Biochemist: This site on D,D-heptose 1,7-bisphosphate phosphatase mixes acidic, basic and nonpolar groups, so a binder must cover greasy surface without stranding charges away from water. Our binder is a nanobody, and both chains are numbered sequentially.

The target is: MADKISAVFLDRDGVVNKKIEMDYVKKWDEFEFLPDAISAIKLINDKNIPVYLITNQSGIGRGKMTQKALDIVHQKMGGALAKEGAHIDEIFVCPHAPEDNCDCRKPKPGLLLQAKEKYPEIDFKNSWFIGDSQIDVEAGKAVGCRTYLLKTSESLMKVVESLNL

The starting binder is: QVQLQESGGGLVQAGGSLRLSCAASGSIDDEDRMGWYRQAPGKQRELLASIVGGKVLRYADSVKDRFTISRDNAKNTVYLQINSLKPEDTAVYYCNSHNLYITTAAGDYWGQGTQVTVSS

Computed backbone of the complex, before any changes:
Amino acid sequence: MADKISAVFLDRDGVVNKKIEMDYVKKWDEFEFLPDAISAIKLINDKNIPVYLITNQSGIGRGKMTQKALDIVHQKMGGALAKEGAHIDEIFVCPHAPEDNCDCRKPKPGLLLQAKEKYPEIDFKNSWFIGDSQIDVEAGKAVGCRTYLLKTSESLMKVVESLNL
Amino acid sequence: QVQLQESGGGLVQAGGSLRLSCAASGSIDDEDRMGWYRQAPGKQRELLASIVGGKVLRYADSVKDRFTISRDNAKNTVYLQINSLKPEDTAVYYCNSHNLYITTAAGDYWGQGTQVTVSS
């Protein structure tokens, strides 16, 4: 079978890094990679499959952090990935609070549609969206992605190994 | 702001090679992703290769093992070596710069493109 996985979409909080309950990662000192997250990303990279982050960051819209603060966190995350030979191909962010009624906040698929607009070769039906929340599953299903709901007890690496990449 | 200028395209026989260049005017940071794309008439634009700093991020499967992206920081230039060319590689080739850390739909910078035509 020559069916190729076109892309892997990942939520950030609760998939790549430890989620802060009822709060936000606002600076690098608050960011902690989940176990095996870096090696899972590297495994996808080694398969020559692009990895995109799809993340709601409502702390910006609620005035709890700035876009610049988020950019610094992502720059340092990228540096830490690079030290282990891994990378993320692009990050798509919704900065809005829920009350802003934007088109991009998950479970709406707007960020996935932005990715497709920029990378028209993305084939959603042959792509995975891995997230830790039902809003990730709903966003992925809205564009026809294969979806995986990552449980707190699961290793991202083991999940990625079980997928037919 | 950044301006990108591609060069090195042209007419080449199948099996041949070209080296495409993308010269940047202005600063390109180590965190900026540089990429090469192509678009044939009536087709969607396709990402071929990308590089951040000196590290290649990926190659498209369609060109893996035939194309090589590289960067010369001293010349502020990104290259795409395109080998073993086939008629289906005929397209306009574009250079792109994207700042990964500007995430609110910040604009990309694109060159005007350089034509590659591969004759059979």

Structural biologist: All the structures and outcomes here are computed predictions rather than measurements.

Biochemist: Round 1 changes the binder's Y to R at position 59 and D to N at position 108. Can that be regarded as beneficial?

Structural biologist: No, it is predicted to be highly detrimental. In CDR2, Y59 hydrogen-bonds through its backbone to target N48, while D108 in CDR3 forms a salt bridge with target K118. Asparagine lacks that charge, but the variant has no reliable pose, and either substitution could be responsible. The start remains the running best.

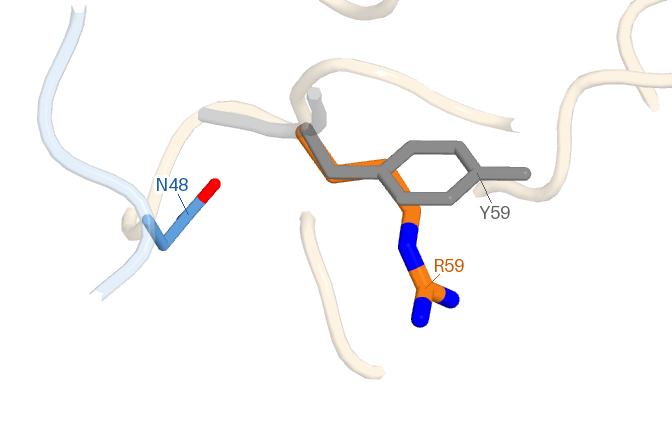
Y to R at position 59 is shown near target N48, with the old side chain gray, the new one orange and the target blue. Throughout, dashed lines are the polar contacts of just the one model drawn; the discussion ignores those that don't recur across predictions.

Biochemist: What consequence do Y to E at position 101 and T to I at position 103 have?

Structural biologist: Predicted binding becomes much weaker, so both are dropped. In CDR3, Y101 rests against target H74 and Q75, while T103 hydrogen-bonds to target Q67 and touches target V93. The variant cannot be placed confidently. Exchanging a ring for a charge, or losing threonine's hydroxyl, could each be costly.

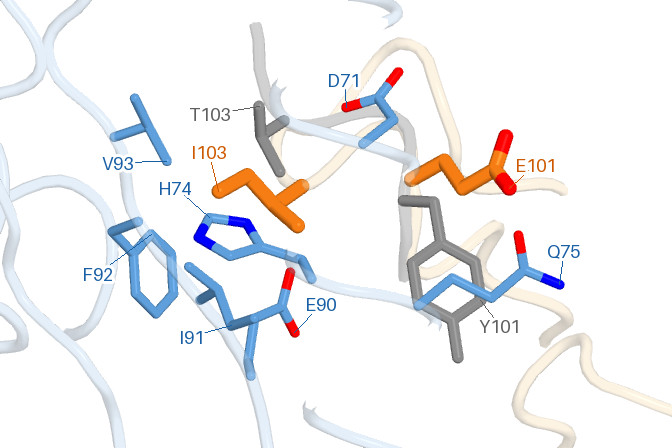
Y to E at position 101 and T to I at position 103 are overlaid on the earlier pose, near target H74, Q75 and V93.

Biochemist: With H to K at position 98 and D to E at position 108, does binding match, exceed or fall short of the running best?

Structural biologist: It is predicted to exceed it, and both carry forward. H98 in CDR3 hydrogen-bonds to target E90 and K118. K98 still lies against E90 and now forms a salt bridge with it, though near the positive K118, with which the binder's E108 stays paired. Binder R33 loses its bonds to target E90 and the D89 backbone, but also escapes K118's like charge. Lysine may be the better partner for E90, although neither substitution is tested alone.

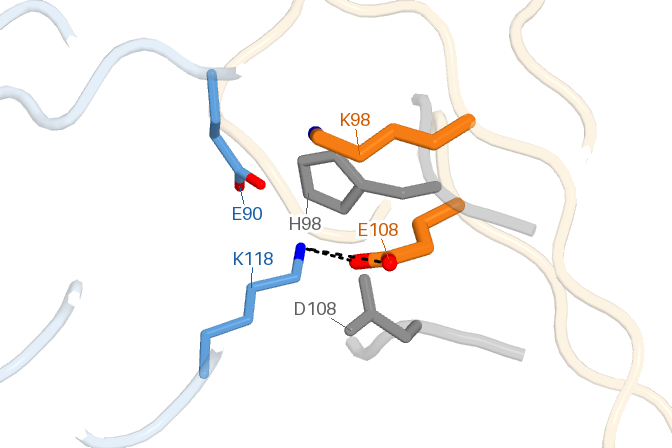
H to K at position 98 and D to E at position 108 appear with target E90 and K118.

Biochemist: What do you predict for L to E at position 100 with Y to L at position 101?

Structural biologist: Probably much weaker engagement, so neither is kept. Binder L100 touches target D89. Y101 now nestles among target H74, Q75, M77, G78 and I91, hydrogen-bonding to the target's I88 backbone. No dependable pose emerges for the variant, but glutamate might repel D89, and leucine has neither tyrosine's reach nor its hydroxyl.

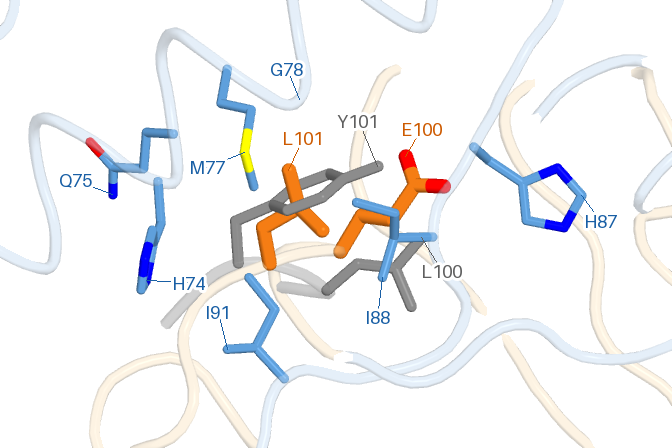
L to E at position 100 and Y to L at position 101 appear with target residues including H74, H87 and I88.

Biochemist: Is V to I at position 56 favourable or unfavourable?

Structural biologist: Neither; it looks neutral in the prediction. Neither side chain at this CDR2 position holds a steady contact, so the extra carbon presumably has nothing to cover. V56 stays.

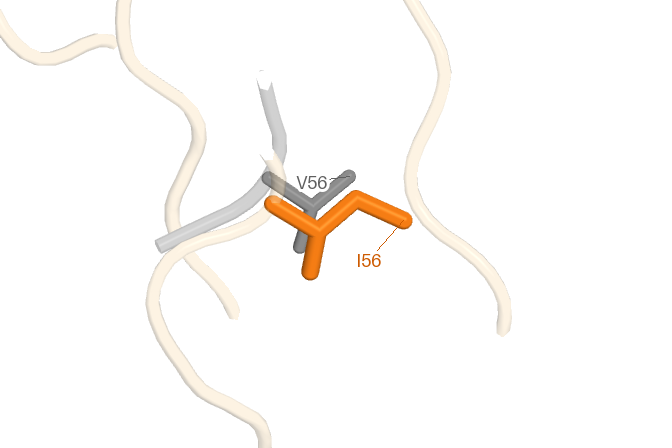
V to I at position 56 is shown with no target residue close enough to draw.

Biochemist: Does I to V at position 102 improve recognition?

Structural biologist: No, predicted recognition is essentially unaffected, and I102 stays. Both side chains lie against D71 and Q75 on the target's helix, suggesting that the smaller branched residue covers enough. Binder R33 also comes near the like charge of target K118.

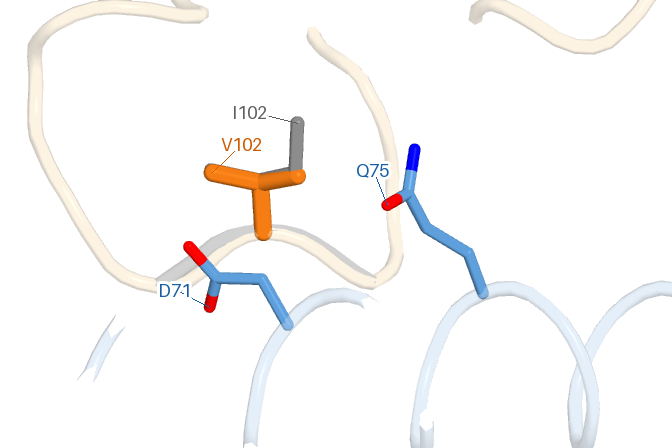
I to V at position 102 appears beside target D71 and Q75.

Biochemist: Can E to F at position 108 be considered beneficial?

Structural biologist: No, it is modelled as highly detrimental, so E108 remains. Its salt bridge with target K118 is impossible for phenylalanine, and the variant finds no convincing pose. A bulky nonpolar ring may also suit these charged surroundings poorly, so the lost bridge need not be the explanation.

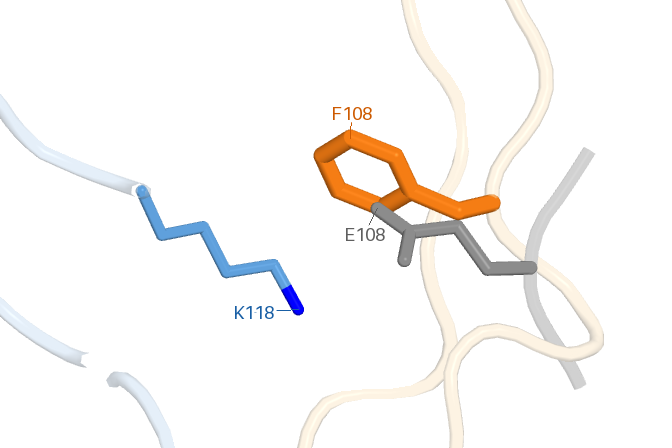
E to F at position 108 appears beside target K118.

Biochemist: Round 8 pairs L to E at position 57 with R to I at position 58. What happens to binding?

Structural biologist: It is expected to become much weaker, and the pair is discarded. In CDR2, L57 touches target H87, while R58 leans on target P50 and forms a salt bridge with target D89. The new pose is uncertain, but removing a positive charge and adding a negative one near that aspartate plausibly hurts.

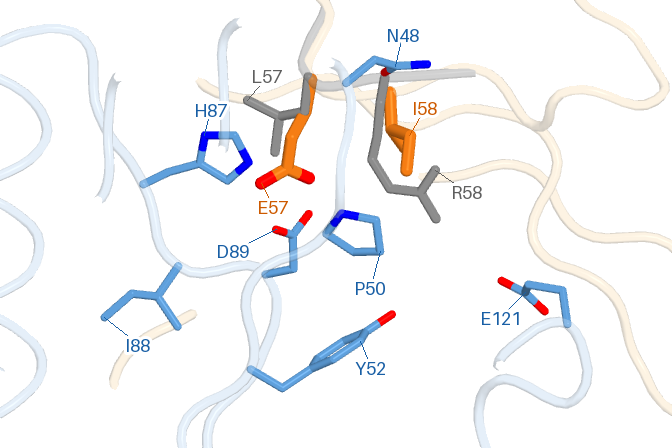
L to E at position 57 and R to I at position 58 are overlaid on the earlier pose, near target P50, H87 and D89.

Biochemist: How does N to Y at position 99 with Y to L at position 101 compare with the running best?

Structural biologist: It falls far short in the prediction and is dropped. Binder N99 only grazes target Q75, whereas Y101 spans the target's helix and strand, from H74 to I91. Losing that ring is a likely cause, but without a trustworthy pose, crowding at position 99 remains possible.

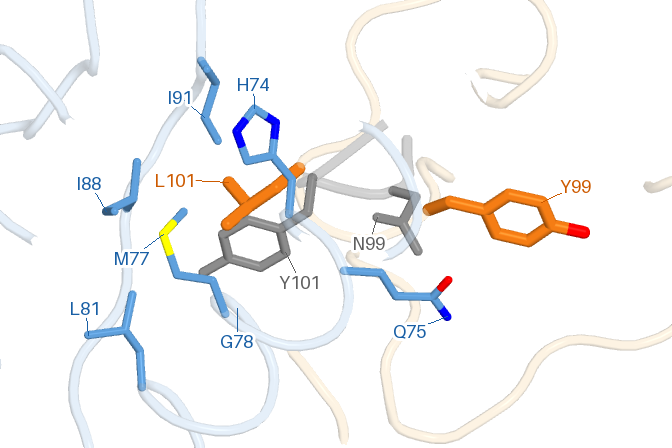
N to Y at position 99 and Y to L at position 101 appear with target residues including Q75, M77 and I91.

Biochemist: What is the prediction for E to L at position 31 with D to Y at position 32?

Structural biologist: Probably stronger engagement, making this the running best. Neither CDR1 acid has a steady contact beforehand. L31 now settles on target Q75 and G78, while Y32 finds no partner. Leucine may cover helix surface left open by glycine, though the credit belongs to the pair.

Elsewhere, binder R33 and K55 gain hydrogen bonds to the target backbone at D89 and N45 respectively, and binder V52 meets target H87. Binder Q44 leaves target P120, and binder D61 and K98 lose salt bridges with target K4 and E90.

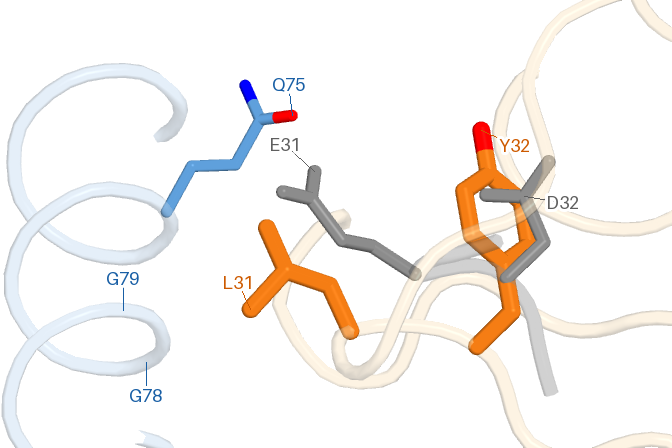
E to L at position 31 and D to Y at position 32 appear with target Q75, G78 and G79.

Biochemist: Is L to M at position 57 with Y to L at position 101 favourable or unfavourable?

Structural biologist: Strongly unfavourable, as computed, so neither stays. Position 57 only brushes the target either way. L101 touches target I88, E90 and I91, but gives up tyrosine's helix contacts and its hydrogen bond to the I88 backbone. The pose shifts, with binder L31 leaving the helix and Y32 moving onto target G78. This suggests that tyrosine holds the binder in register.

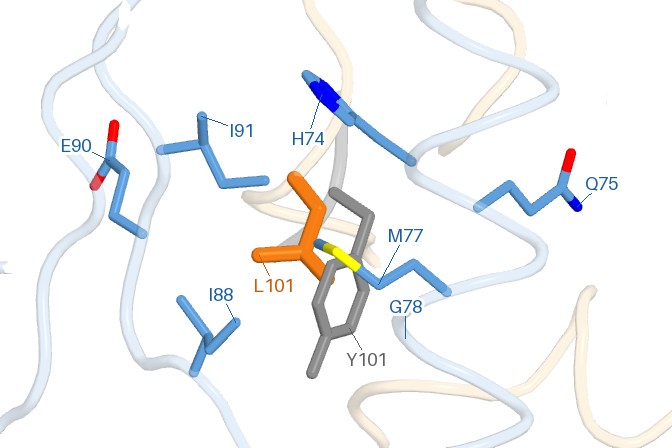
Y to L at position 101 appears with target residues including H74, I88, E90 and I91.

Biochemist: Do K to R at position 55 and E to D at position 108 improve recognition?

Structural biologist: No, modelled recognition is about the same, and the running best stands. Like K55, R55 bonds to the target's D46 and N45 backbone. It adds a hydrogen bond to the target's G85 backbone but approaches the positive target K42, perhaps offsetting that gain. Binder E108 by now scarcely reaches target K118, so the shorter D108 has little contact to lose.

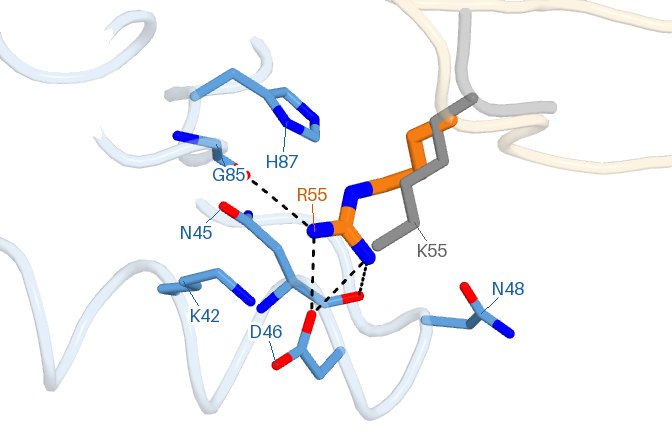
K to R at position 55 appears with target residues including K42, N45, D46 and G85.

Biochemist: Is D to N at position 29 beneficial?

Structural biologist: No, it is predicted to be inconsequential. This CDR1 position has no lasting contact as either acid or amide, so its charge seems to matter little. D29 stays.

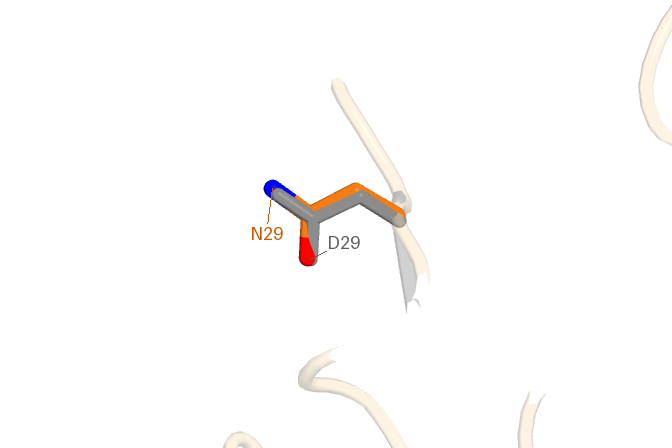
D to N at position 29 is shown with no target residue close enough to draw.

Biochemist: What follows from L to M at position 57 with I to G at position 102?

Structural biologist: Computed binding becomes much weaker, and both are rejected. M57 sits more firmly on target H87 than leucine does, but G102 abandons target D71 and Q75. Binder N99 loses a hydrogen bond to Q75, and binder T103 leaves target I91 while gaining a bond to D71. Glycine may both uncover the helix and loosen CDR3, though methionine could contribute.

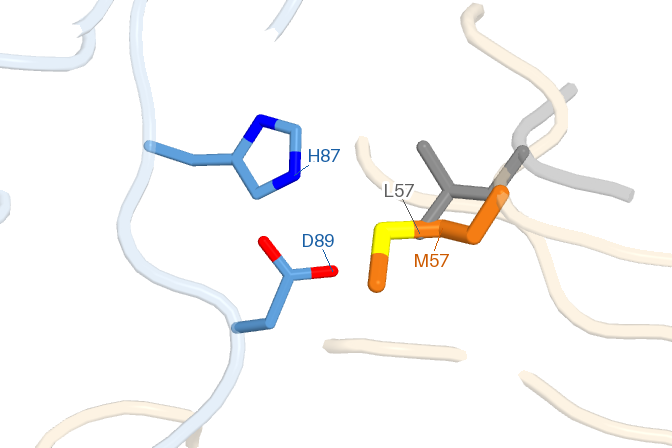
L to M at position 57 appears beside target H87 and D89.

Biochemist: Does L to P at position 31 with I to R at position 102 match, exceed or fall short of the running best?

Structural biologist: It is predicted to fall far short, so neither carries forward. P31 loses leucine's contacts with target Q75 and G78, and R102 touches target D71 but no longer Q75. Binder N99 also lets go of Q75. Stripping partners from this helix plausibly outweighs the restored salt bridge between binder K98 and target E90.

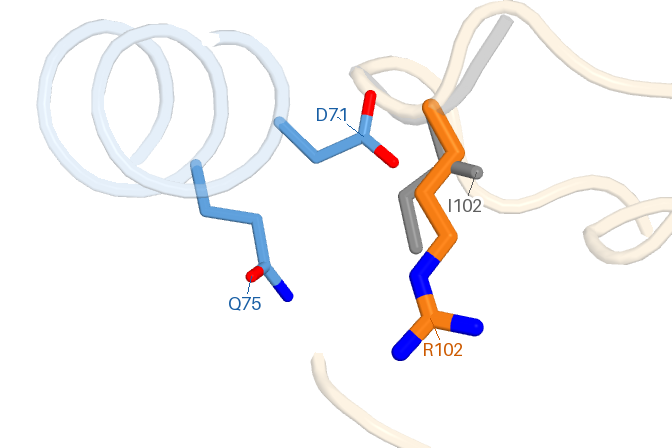
I to R at position 102 appears beside target D71 and Q75.

Biochemist: Round 16 brings L to E at position 31 and T to I at position 103. What do you expect?

Structural biologist: Probably much weaker engagement, leaving the running best unchanged. E31 merely skims target Q75, where leucine covers both it and target G78. I103 touches target Q67, I91 and V93, but cannot make threonine's hydrogen bond to Q67. Binder N99's bond to Q75 disappears too. The cost could lie in lost packing, lost hydrogen bonds or both.

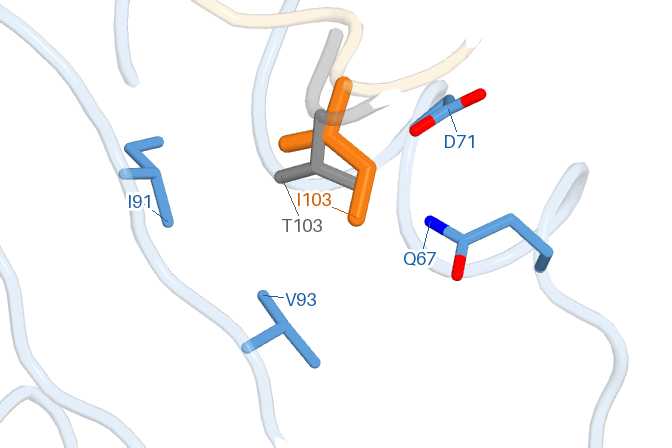
T to I at position 103 appears with target Q67, D71, I91 and V93.

Biochemist: Is V to I at position 52 with Y to F at position 101 favourable or unfavourable?

Structural biologist: Very unfavourable in the prediction, so both are dropped. Binder V52 touches target H87, and Y101 hydrogen-bonds to the target's I88 backbone. The variant's placement is unresolved. Phenylalanine keeps the ring without the hydroxyl, suggesting that this bond matters, but isoleucine could also fit poorly.

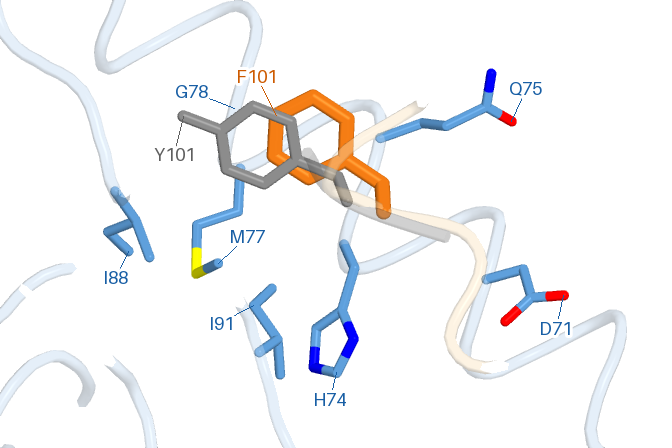
Y to F at position 101 appears with target residues including H74, M77, I88 and I91.

Biochemist: Does V to L at position 52 improve recognition?

Structural biologist: Yes, predicted recognition improves, and L52 is kept. Both side chains rest on target H87, so the contacts alone do not explain the gain. Leucine's longer reach may fit that ring more snugly.

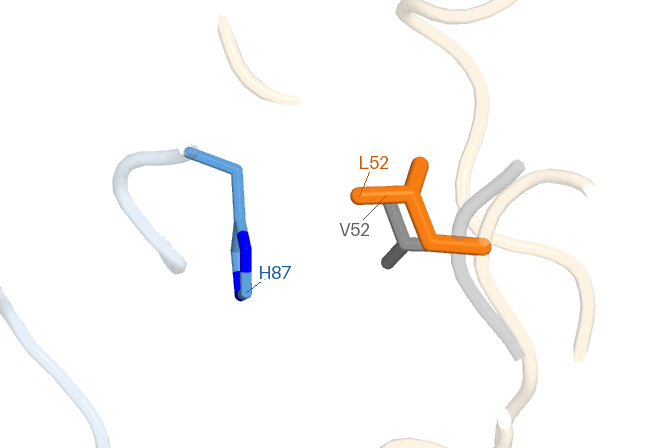
V to L at position 52 appears beside target H87.

Biochemist: Which design is best overall?

Structural biologist: The one carrying L31, Y32, L52, K98 and E108. It is predicted to bind far better than the start, with a confidently modelled interface.

Its sequence is: QVQLQESGGGLVQAGGSLRLSCAASGSIDDLYRMGWYRQAPGKQRELLASILGGKVLRYADSVKDRFTISRDNAKNTVYLQINSLKPEDTAVYYCNSKNLYITTAAGEYWGQGTQVTVSS

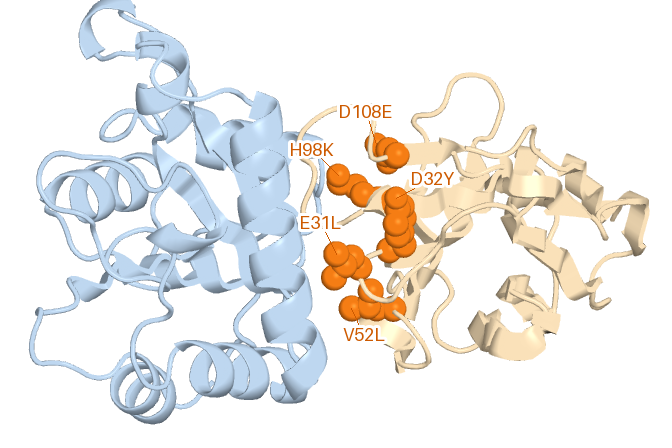
The final complex shows the target in pale blue and the binder in pale orange, with side chains that differ from the start as orange spheres.

Biochemist: So what does this target want from a binder?

Structural biologist: The predictions favour a CDR3 built around Y101, whose ring lies between the target's helix and strand and which hydrogen-bonds to the target's I88 backbone. Every replacement fares much worse, though always alongside another substitution. Around it they favour aliphatic side chains: leucine at 31 and isoleucine or valine at 102 on the helix, and leucine at 52 on target H87, the only gain traced to a single substitution.

The favoured designs also match polar groups, with binder N99 and T103 bonding to target Q75 and Q67. Basic residues at binder positions 55, 58 and 98 face target D46, D89 and E90, and either acid serves at 108.

The predictions argue against phenylalanine at 108. Less certainly, because those substitutions come in pairs, they argue against acids at 57 or 100, glutamate or proline at 31, glycine or arginine at 102, and isoleucine at 58 or 103. Conservative substitutions away from the interface, at 29 and 56, are expected to offer little.